# Reading the binding surface of a DUF1844 protein

The surface covered in this study belongs to a bacterial DUF1844 domain-containing protein. It spans two neighbouring helices and the loops on either side of the first, and a three-helix minibinder of 72 residues lies across it.

Target sequence: MDTPETEAAPLPEINFASFIFSLSTTAMYHFGDFPDPVTKESQRNLPAAKQTIDILSILKTKTEGNLDEQEKQMLDGILYELRMRFIKEMTNP

Starting binder: QPLSPDGRKFRAAFSRLLGVVADMSEELIEQLAAQGAYDIRALYADDPEKAREFVGVIRDEARKAIEELRRQ

The two are predicted to dock like this:
């Protein structure tokens, strides 16, 4: 008697791109883009969103001169998008 | 199958973020989709219906981005 084998999702390979993408997802959560899994409600936390953006800014400074072109473009693009979103959120209380 | 209001909001936000890498490479799009799916499953471990919806959004957006990249 065979039980069907549940296929576990593969763990994604971690590298700089996937790392900063996870951080940007954290910022999106703090912008209220998806609900808290416990309270089931979306809740804006702009100070936490700013903290996450500041972490990415620190990474940009600390990695200066050490990123390939794709990594640099991605980090700069993510920072641009999150900073623009933060400004939008501050002007729409 | 229509998205819930949460799913539509998530799609809008994810699509903008994915747009940063959408013209760079298929490999990067796939890698970020896999990372996003993993993060969502971990975050919603106790809400598998929500996890399935958001992972579905991630996969659909990645597929569309790859199809668009191939047309260029």
């Amino acid at each position: 008697m065979d039980t069907p084998e549940t296929e576990a999702a593969p763990l994604p390979e971690i590298n700089f791109a996937s790392f900063i993408f996870s951080l940007s997802t954290t910022a999106m959560y703090h912008f209220g883009d998806f609900p808290d899994p416990v309270t089931k409600e979306s809740q804006r936390n702009l100070p936490a969103a700013k903290q996450t953006i500041d972490i990415l800014s620190i990474l940009k400074t600390k990695t200066e001169g050490n990123l390939d072109e794709q990594e640099k473009q991605m980090l700069d693009g993510i920072l641009y998008e999150l900073r623009m979103r933060f400004i939008k959120e501050m002007t729409n209380p | 199958q229509p998205l819930s209001p949460d799913g539509r909001k998530f799609r809008a936000a994810f699509s903008r973020l994915l747009g940063v890498v959408a013209d760079m490479s298929e490999e990067l799009i796939e890698q970020l989709a896999a990372q996003g799916a993993y993060d969502i499953r971990a975050l919603y471990a106790d809400d598998p219906e929500k996890a399935r919806e958001f992972v579905g959004v991630i996969r659909d957006e990645a597929r569309k981005a790859i199809e668009e990249l191939r047309r260029q």

Nothing here is measured: the structures are computed, and each effect comes from comparing one modelled interface with another. Every variant is built on the working design, the best binder so far, and judged against it. Mutations always refer to the binder.

## The edges of the site

Q: What does Gln31Glu/Ala34Tyr do in the binder's helix 2?

A: The pair is predicted to be harmless, with no clear gain. Glu31 keeps the glutamine's hydrogen bond to target Asn15. Where alanine only grazed target Pro12, Tyr34 rests against it and hydrogen-bonds to the backbone of Pro10. Binder Lys9, meanwhile, loses its hydrogen bond to the backbone of target Gly32. The working design stays as it is.

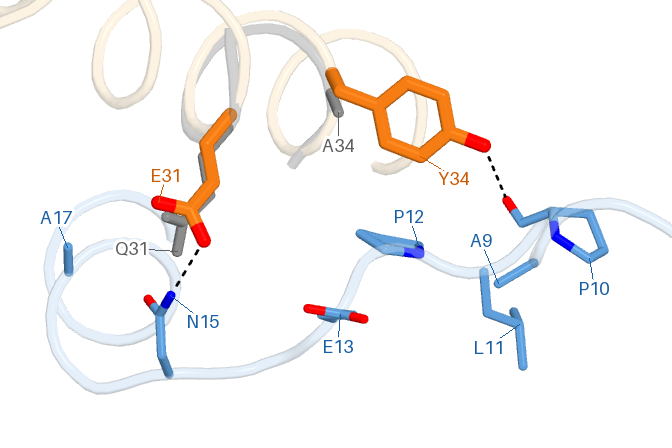
Gln31Glu/Ala34Tyr near target Pro10, Pro12 and Asn15, with old side chains in gray, new ones in orange and target residues in blue. Here and below, any dashes link polar atoms that lie close in one sampled model; only those that persist from model to model count as bonds in the text.

Q: How does Lys9Glu, in helix 1, fare?

A: It is predicted to be harmful. The lysine lies against target Asp33 and donates a hydrogen bond to the Gly32 backbone. Glutamate gives up that bond and brings a negative charge close to the aspartate, so repulsion probably contributes.

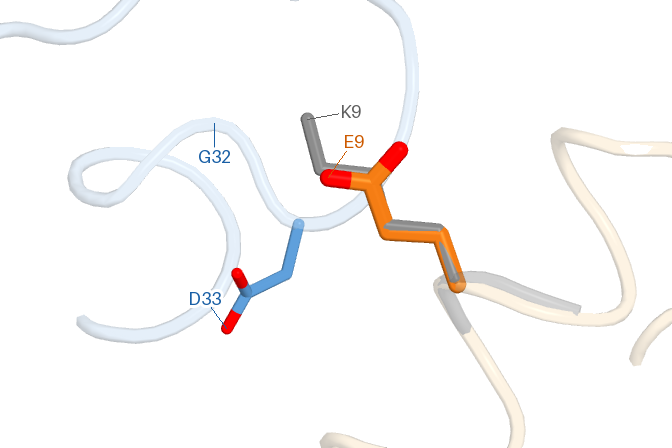
Lys9Glu beside target Gly32 and Asp33.

Q: And the uncharged Lys9Pro?

A: This too is predicted to be damaging. Proline hardly reaches target Asp33 and cannot bond to Gly32. Avoiding repulsion is apparently not enough, although proline may also disturb the helix. Lys9 stays.

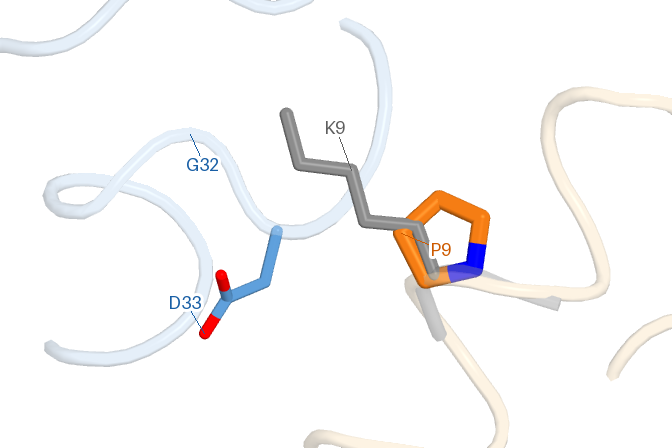
Lys9Pro beside target Gly32 and Asp33.

## Helix 1 and the loop after it

Q: What follows from Val20Glu?

A: The mutation is predicted to be severely damaging. Valine nestles against target Met74, Gly77 and Ile78, whereas the variant cannot be placed reliably on the target. A carboxylate on this nonpolar patch would probably shed water without finding a partner.

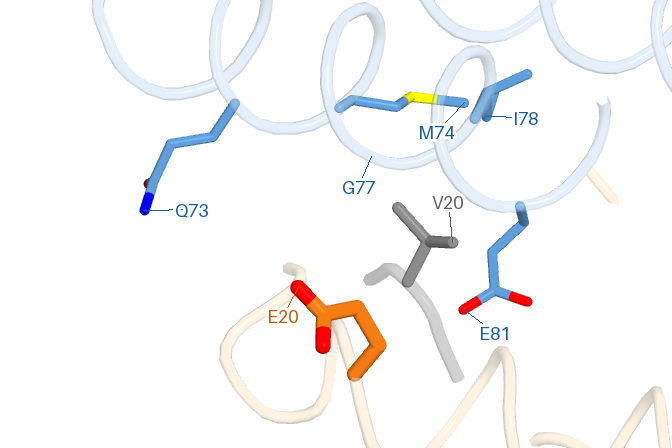
Val20Glu, overlaid on the earlier design's pose, with target Met74, Gly77, Ile78 and Glu81.

Q: What about Ser25His, in the loop?

A: It is predicted to be very harmful. Serine only brushes target Gln70, while histidine presses against it and forms a hydrogen bond. Binder Val20, however, leaves target Met74 and meets Glu81. The new bond may come at the price of a poorer seat for helix 1.

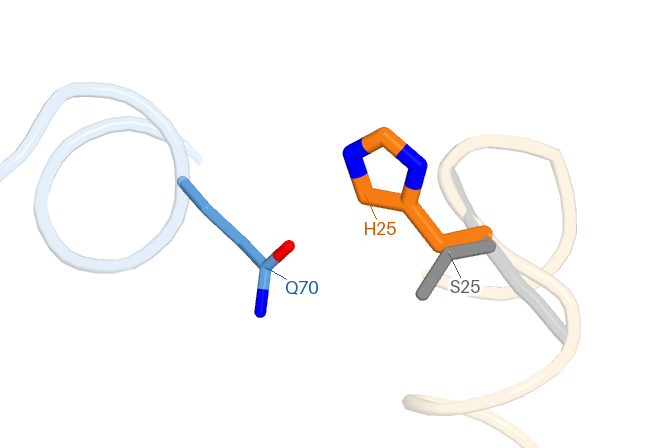
Ser25His next to target Gln70.

Q: How does the interface respond to Leu17Ile?

A: The swap is predicted to be tolerated, without improving the working design. Both isomers contact target Phe21 and Ser24, and isoleucine trades Met28 for Leu82. This pocket seems to accept either shape of aliphatic side chain.

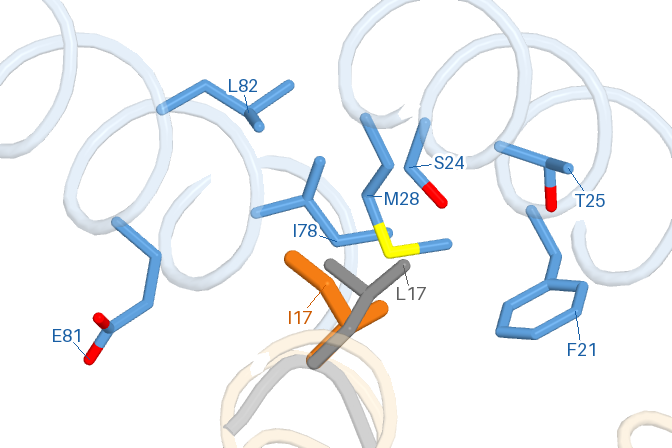
Leu17Ile among target Phe21, Ser24, Met28 and Leu82.

## Helix 2, its loop and the central patch

Q: What is the effect of Ala34Val/Asp47Ser?

A: Together they are predicted to be highly damaging, and no dependable binding arrangement emerges. Ala34 has little contact with target Pro12, while Asp47, in the loop after helix 2, forms a salt bridge with target Lys40. Serine cannot replace that charge, and valine is a poor helix former. Either could be responsible.

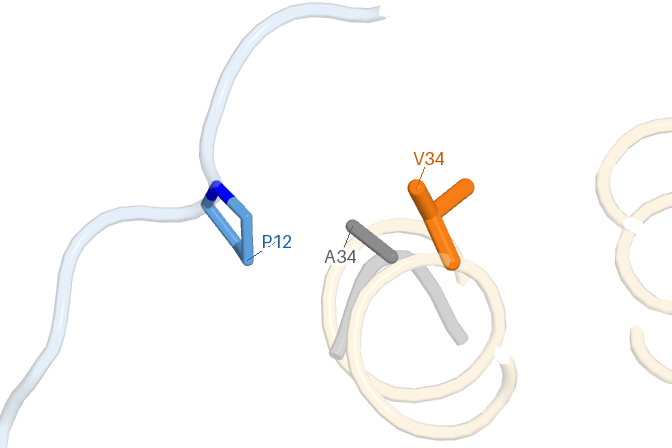
Ala34Val, overlaid on the earlier design's pose, near target Pro12.

Q: What happens with Phe10Ile/Leu17Ile?

A: This combination is predicted to be harmless but no better. Ile10 touches target Phe34 as the phenylalanine did, and Ile17 keeps the leucine's partners while adding target Ile78. Binder Phe14 gains contact with target Met28 and Phe34, as binder Phe54 loses the latter. Since Leu17Ile alone is neutral, position 10 probably does not need an aromatic ring.

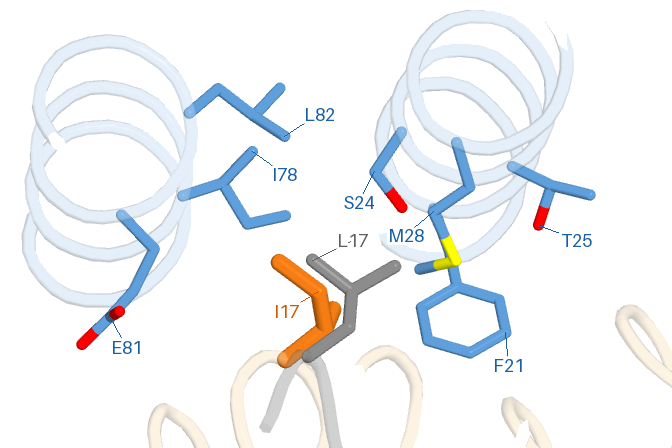
Leu17Ile with target Phe21, Ser24, Met28 and Ile78.

Q: Where does Ala34Leu leave things?

A: It is predicted to be tolerated, leaving the working design unchanged. Leucine, like alanine, merely skims target Pro12. With tyrosine also accepted in an earlier pair, this position seems to contribute little to the interface.

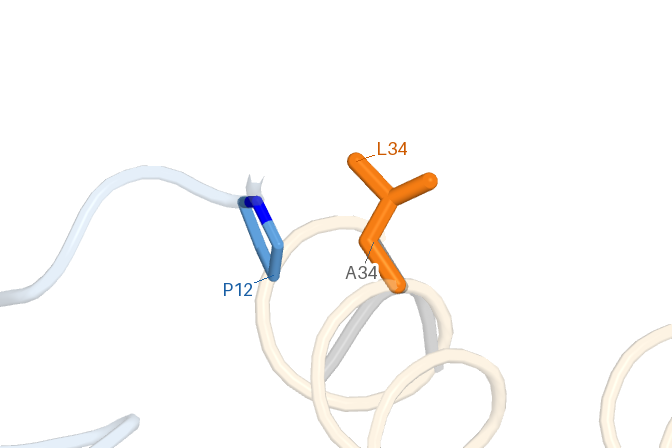
Ala34Leu near target Pro12.

Q: How does Val20Lys/Leu28Tyr compare?

A: The prediction is that it is strongly harmful. Lys20 forms a salt bridge with target Glu81 and still touches Gly77, but gives up Met74 and Ile78. Tyr28 contacts target Ala17 and Met74, where leucine met Gln70. The two effects cannot be separated, though the result fits Val20Glu in suggesting that position 20 prefers a nonpolar side chain to either charge.

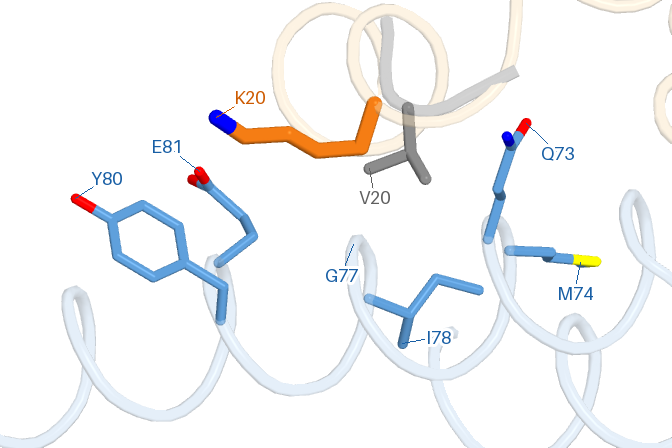
Val20Lys with target Met74, Gly77, Ile78 and Glu81.

## The two ends of helix 1

Q: What does Ala13Gly bring?

A: It is predicted to be helpful and enters the working design. Alanine sits against target Met28 and Asp33, which glycine scarcely touches. Binder Phe10 now forms a backbone-to-backbone hydrogen bond with Asp33, while Lys9 loses its bond to target Gly32. Removing the methyl group plausibly lets the two main chains approach, outweighing glycine's usual cost in a helix.

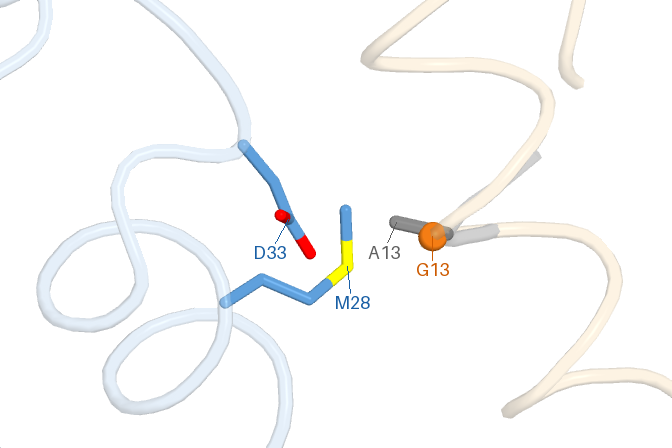
Ala13Gly facing target Met28 and Asp33.

Q: What comes of Met24Gln/Leu28Asn?

A: These mutations are predicted to be damaging. Met24 lies against target Gln73, and Leu28 against Gln70. Gln24 instead hydrogen-bonds to Gln70, and Asn28 makes only glancing contact with Gln70 and Ala17. New polar bonding may not repay the lost packing, but neither mutation is tested alone.

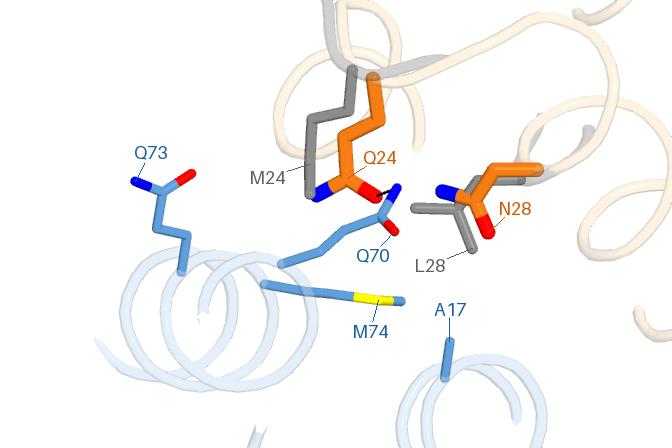
Met24Gln/Leu28Asn near target Ala17, Gln70, Gln73 and Met74.

Q: How does Lys9Glu behave now that Gly13 is present?

A: Here it is predicted to be severely harmful. Lysine still leans on target Asp33, but glutamate barely meets Gly32 or Asp33, and the binder shifts on the target. The Gly32 hydrogen bond was already absent, so charge mismatch and lost packing are likelier causes.

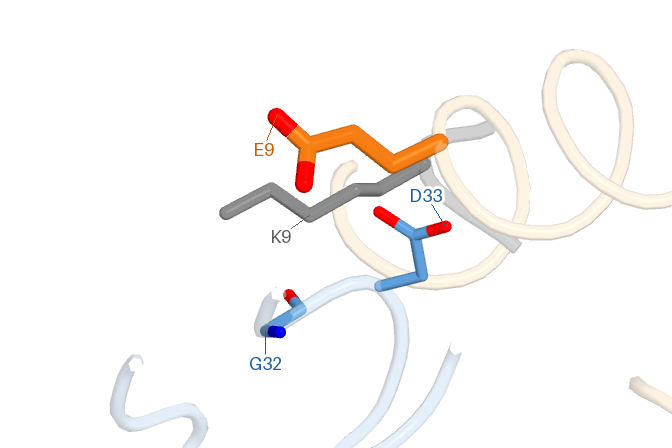
Lys9Glu in the Gly13 design, with target Gly32 and Asp33.

## The target's Phe34 loop and the adjoining helix

Q: What does the one-carbon extension Asp47Glu do?

A: It is predicted to be harmful. Glutamate preserves the salt bridge to target Lys40 and adds packing against it, so the contacts do not explain the loss. Asp47 is kept.

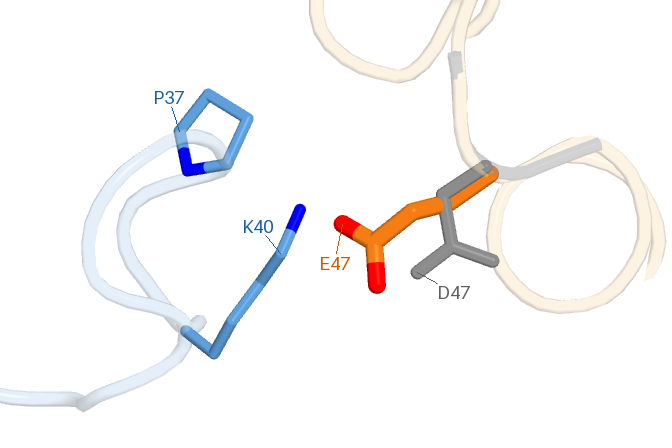
Asp47Glu with target Pro37 and Lys40.

Q: And Tyr44Leu, in the same binder loop?

A: The change is predicted to be very damaging, leaving the binder's placement uncertain. Tyrosine packs against target Phe34 and Pro37 and hydrogen-bonds to the backbone of Pro35. Leucine has neither the flat ring nor the hydroxyl, and either loss could matter.

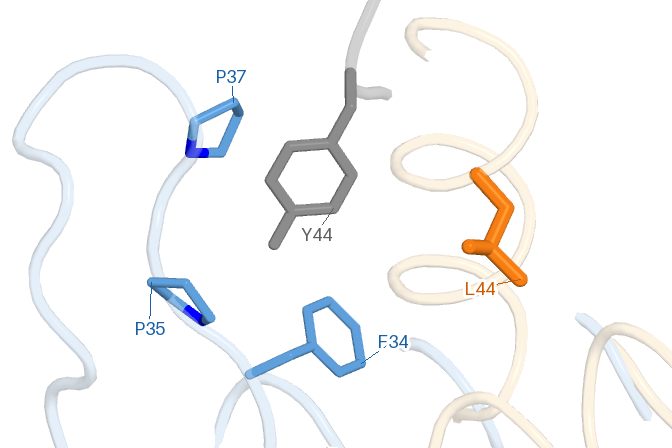
Tyr44Leu, overlaid on the earlier design's pose, with target Phe34, Pro35 and Pro37.

Q: What is the outcome of Asp39Glu, in helix 2?

A: It is predicted to be advantageous and is carried forward. Aspartate hydrogen-bonds to target Ser22. Glutamate keeps that bond, packs against the serine and also bonds to target Thr25, although binder Gln35 loses its bond to Ser22 and Lys9 its contact with target Asp33. Longer reach and glutamate's greater liking for helices may both help.

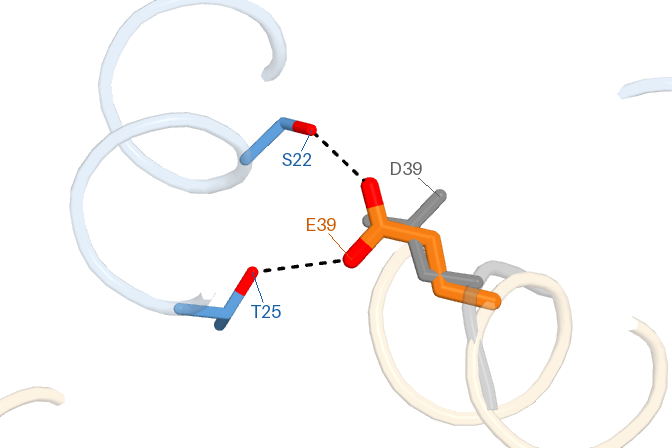
Asp39Glu with target Ser22 and Thr25.

Q: How does Phe10Lys turn out?

A: It is predicted to be highly harmful, and the complex cannot be modelled with confidence. Phe10 packs against target Met28 and Phe34 and makes the backbone bond to Asp33. Because isoleucine was accepted here in an earlier pair, the likely problem is a charge in a nonpolar site.

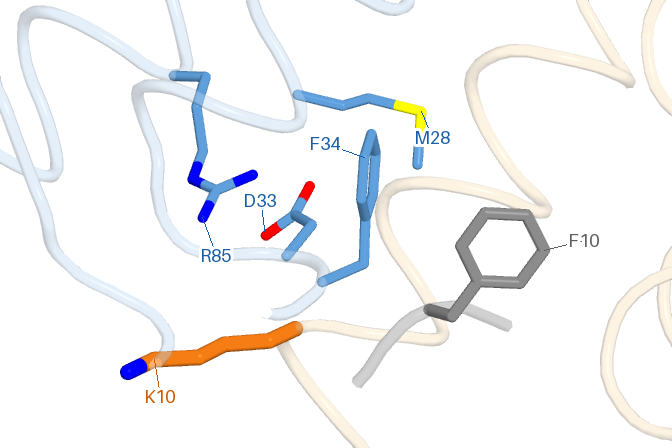
Phe10Lys, overlaid on the earlier design's pose, with target Met28, Asp33, Phe34 and Arg85.

Q: What does Glu39Phe change?

A: The mutation is predicted to be tolerated, with no net gain, so Glu39 stays. Phenylalanine gives up the hydrogen bonds to target Ser22 and Thr25 and packs against Phe34. Binder Gln35 also gains a bond to the backbone of target Ser18. The glutamate's bonds thus appear replaceable, and reaching further than aspartate may be what counts.

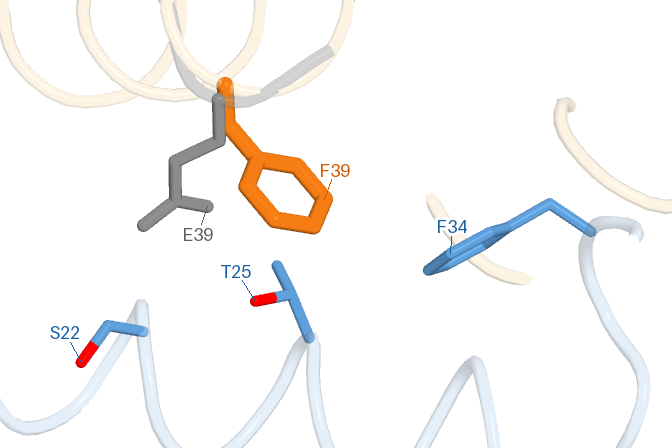
Glu39Phe with target Ser22, Thr25 and Phe34.

Q: What does Ala12Glu/Leu43Phe do?

A: The pair is predicted to be helpful and joins the working design. Position 12 has no lasting target contact before or after. Phe43 keeps the leucine's contacts with target Phe34 and Pro37 and extends to Tyr29, while binder Tyr44 gains packing on target Pro35 and Lys9 returns to Asp33. A fuller aromatic cluster is a plausible explanation, but an indirect effect of Glu12 cannot be excluded.

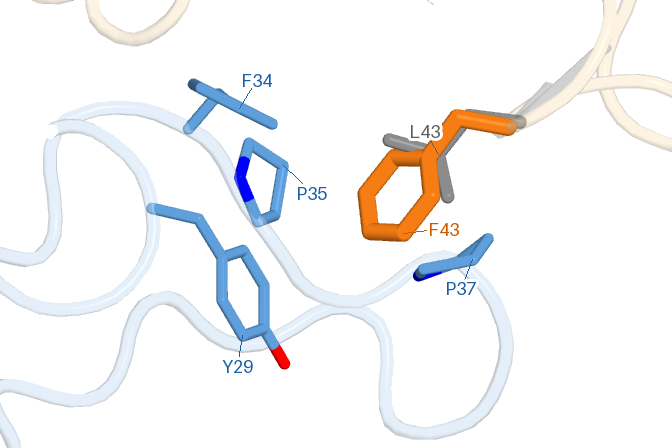
Leu43Phe among target Tyr29, Phe34, Pro35 and Pro37.

## The whole interface

The best design overall carries Ala12Glu/Ala13Gly/Asp39Glu/Leu43Phe. It is predicted to be a large improvement on the start, and its interface is modelled with confidence.

Final binder: QPLSPDGRKFREGFSRLLGVVADMSEELIEQLAAQGAYEIRAFYADDPEKAREFVGVIRDEARKAIEELRRQ

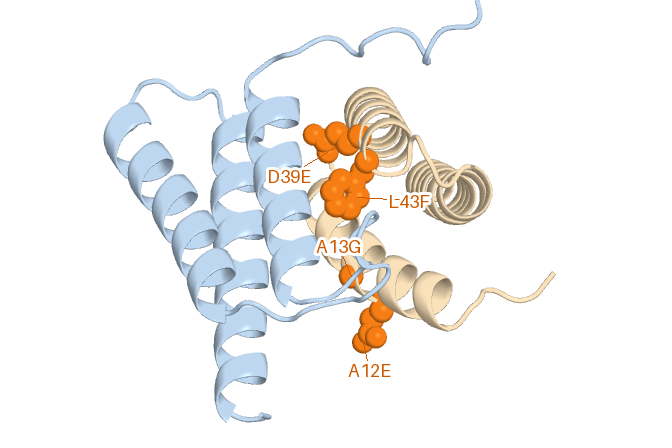
The final complex, with the target in pale blue, the binder in pale orange and side chains that differ from the start as orange spheres.

Along the target's helices, the predictions favor nonpolar packing. That means leucine or isoleucine at binder position 17 against target Phe21, and valine at 20 against target Met74, Gly77 and Ile78, with binder Met24 and Leu28 retained nearby. Position 39 does well with glutamate reaching target Ser22 and Thr25, or with phenylalanine reaching Phe34.

Around the target's Phe34 loop, they favor a hydrophobic residue at binder position 10, glycine at 13 and tyrosine at 44, plus phenylalanine at 43, which was tested only with Glu12. At the rim, they favor binder Lys9 beside target Asp33 and binder Asp47 opposite target Lys40.

They disfavor charge at binder positions 10 and 20, glutamate or proline at 9, histidine at 25, leucine at 44 and glutamate at 47. Above all, a new hydrogen bond or salt bridge tends not to pay in these models when established nonpolar packing is lost with it.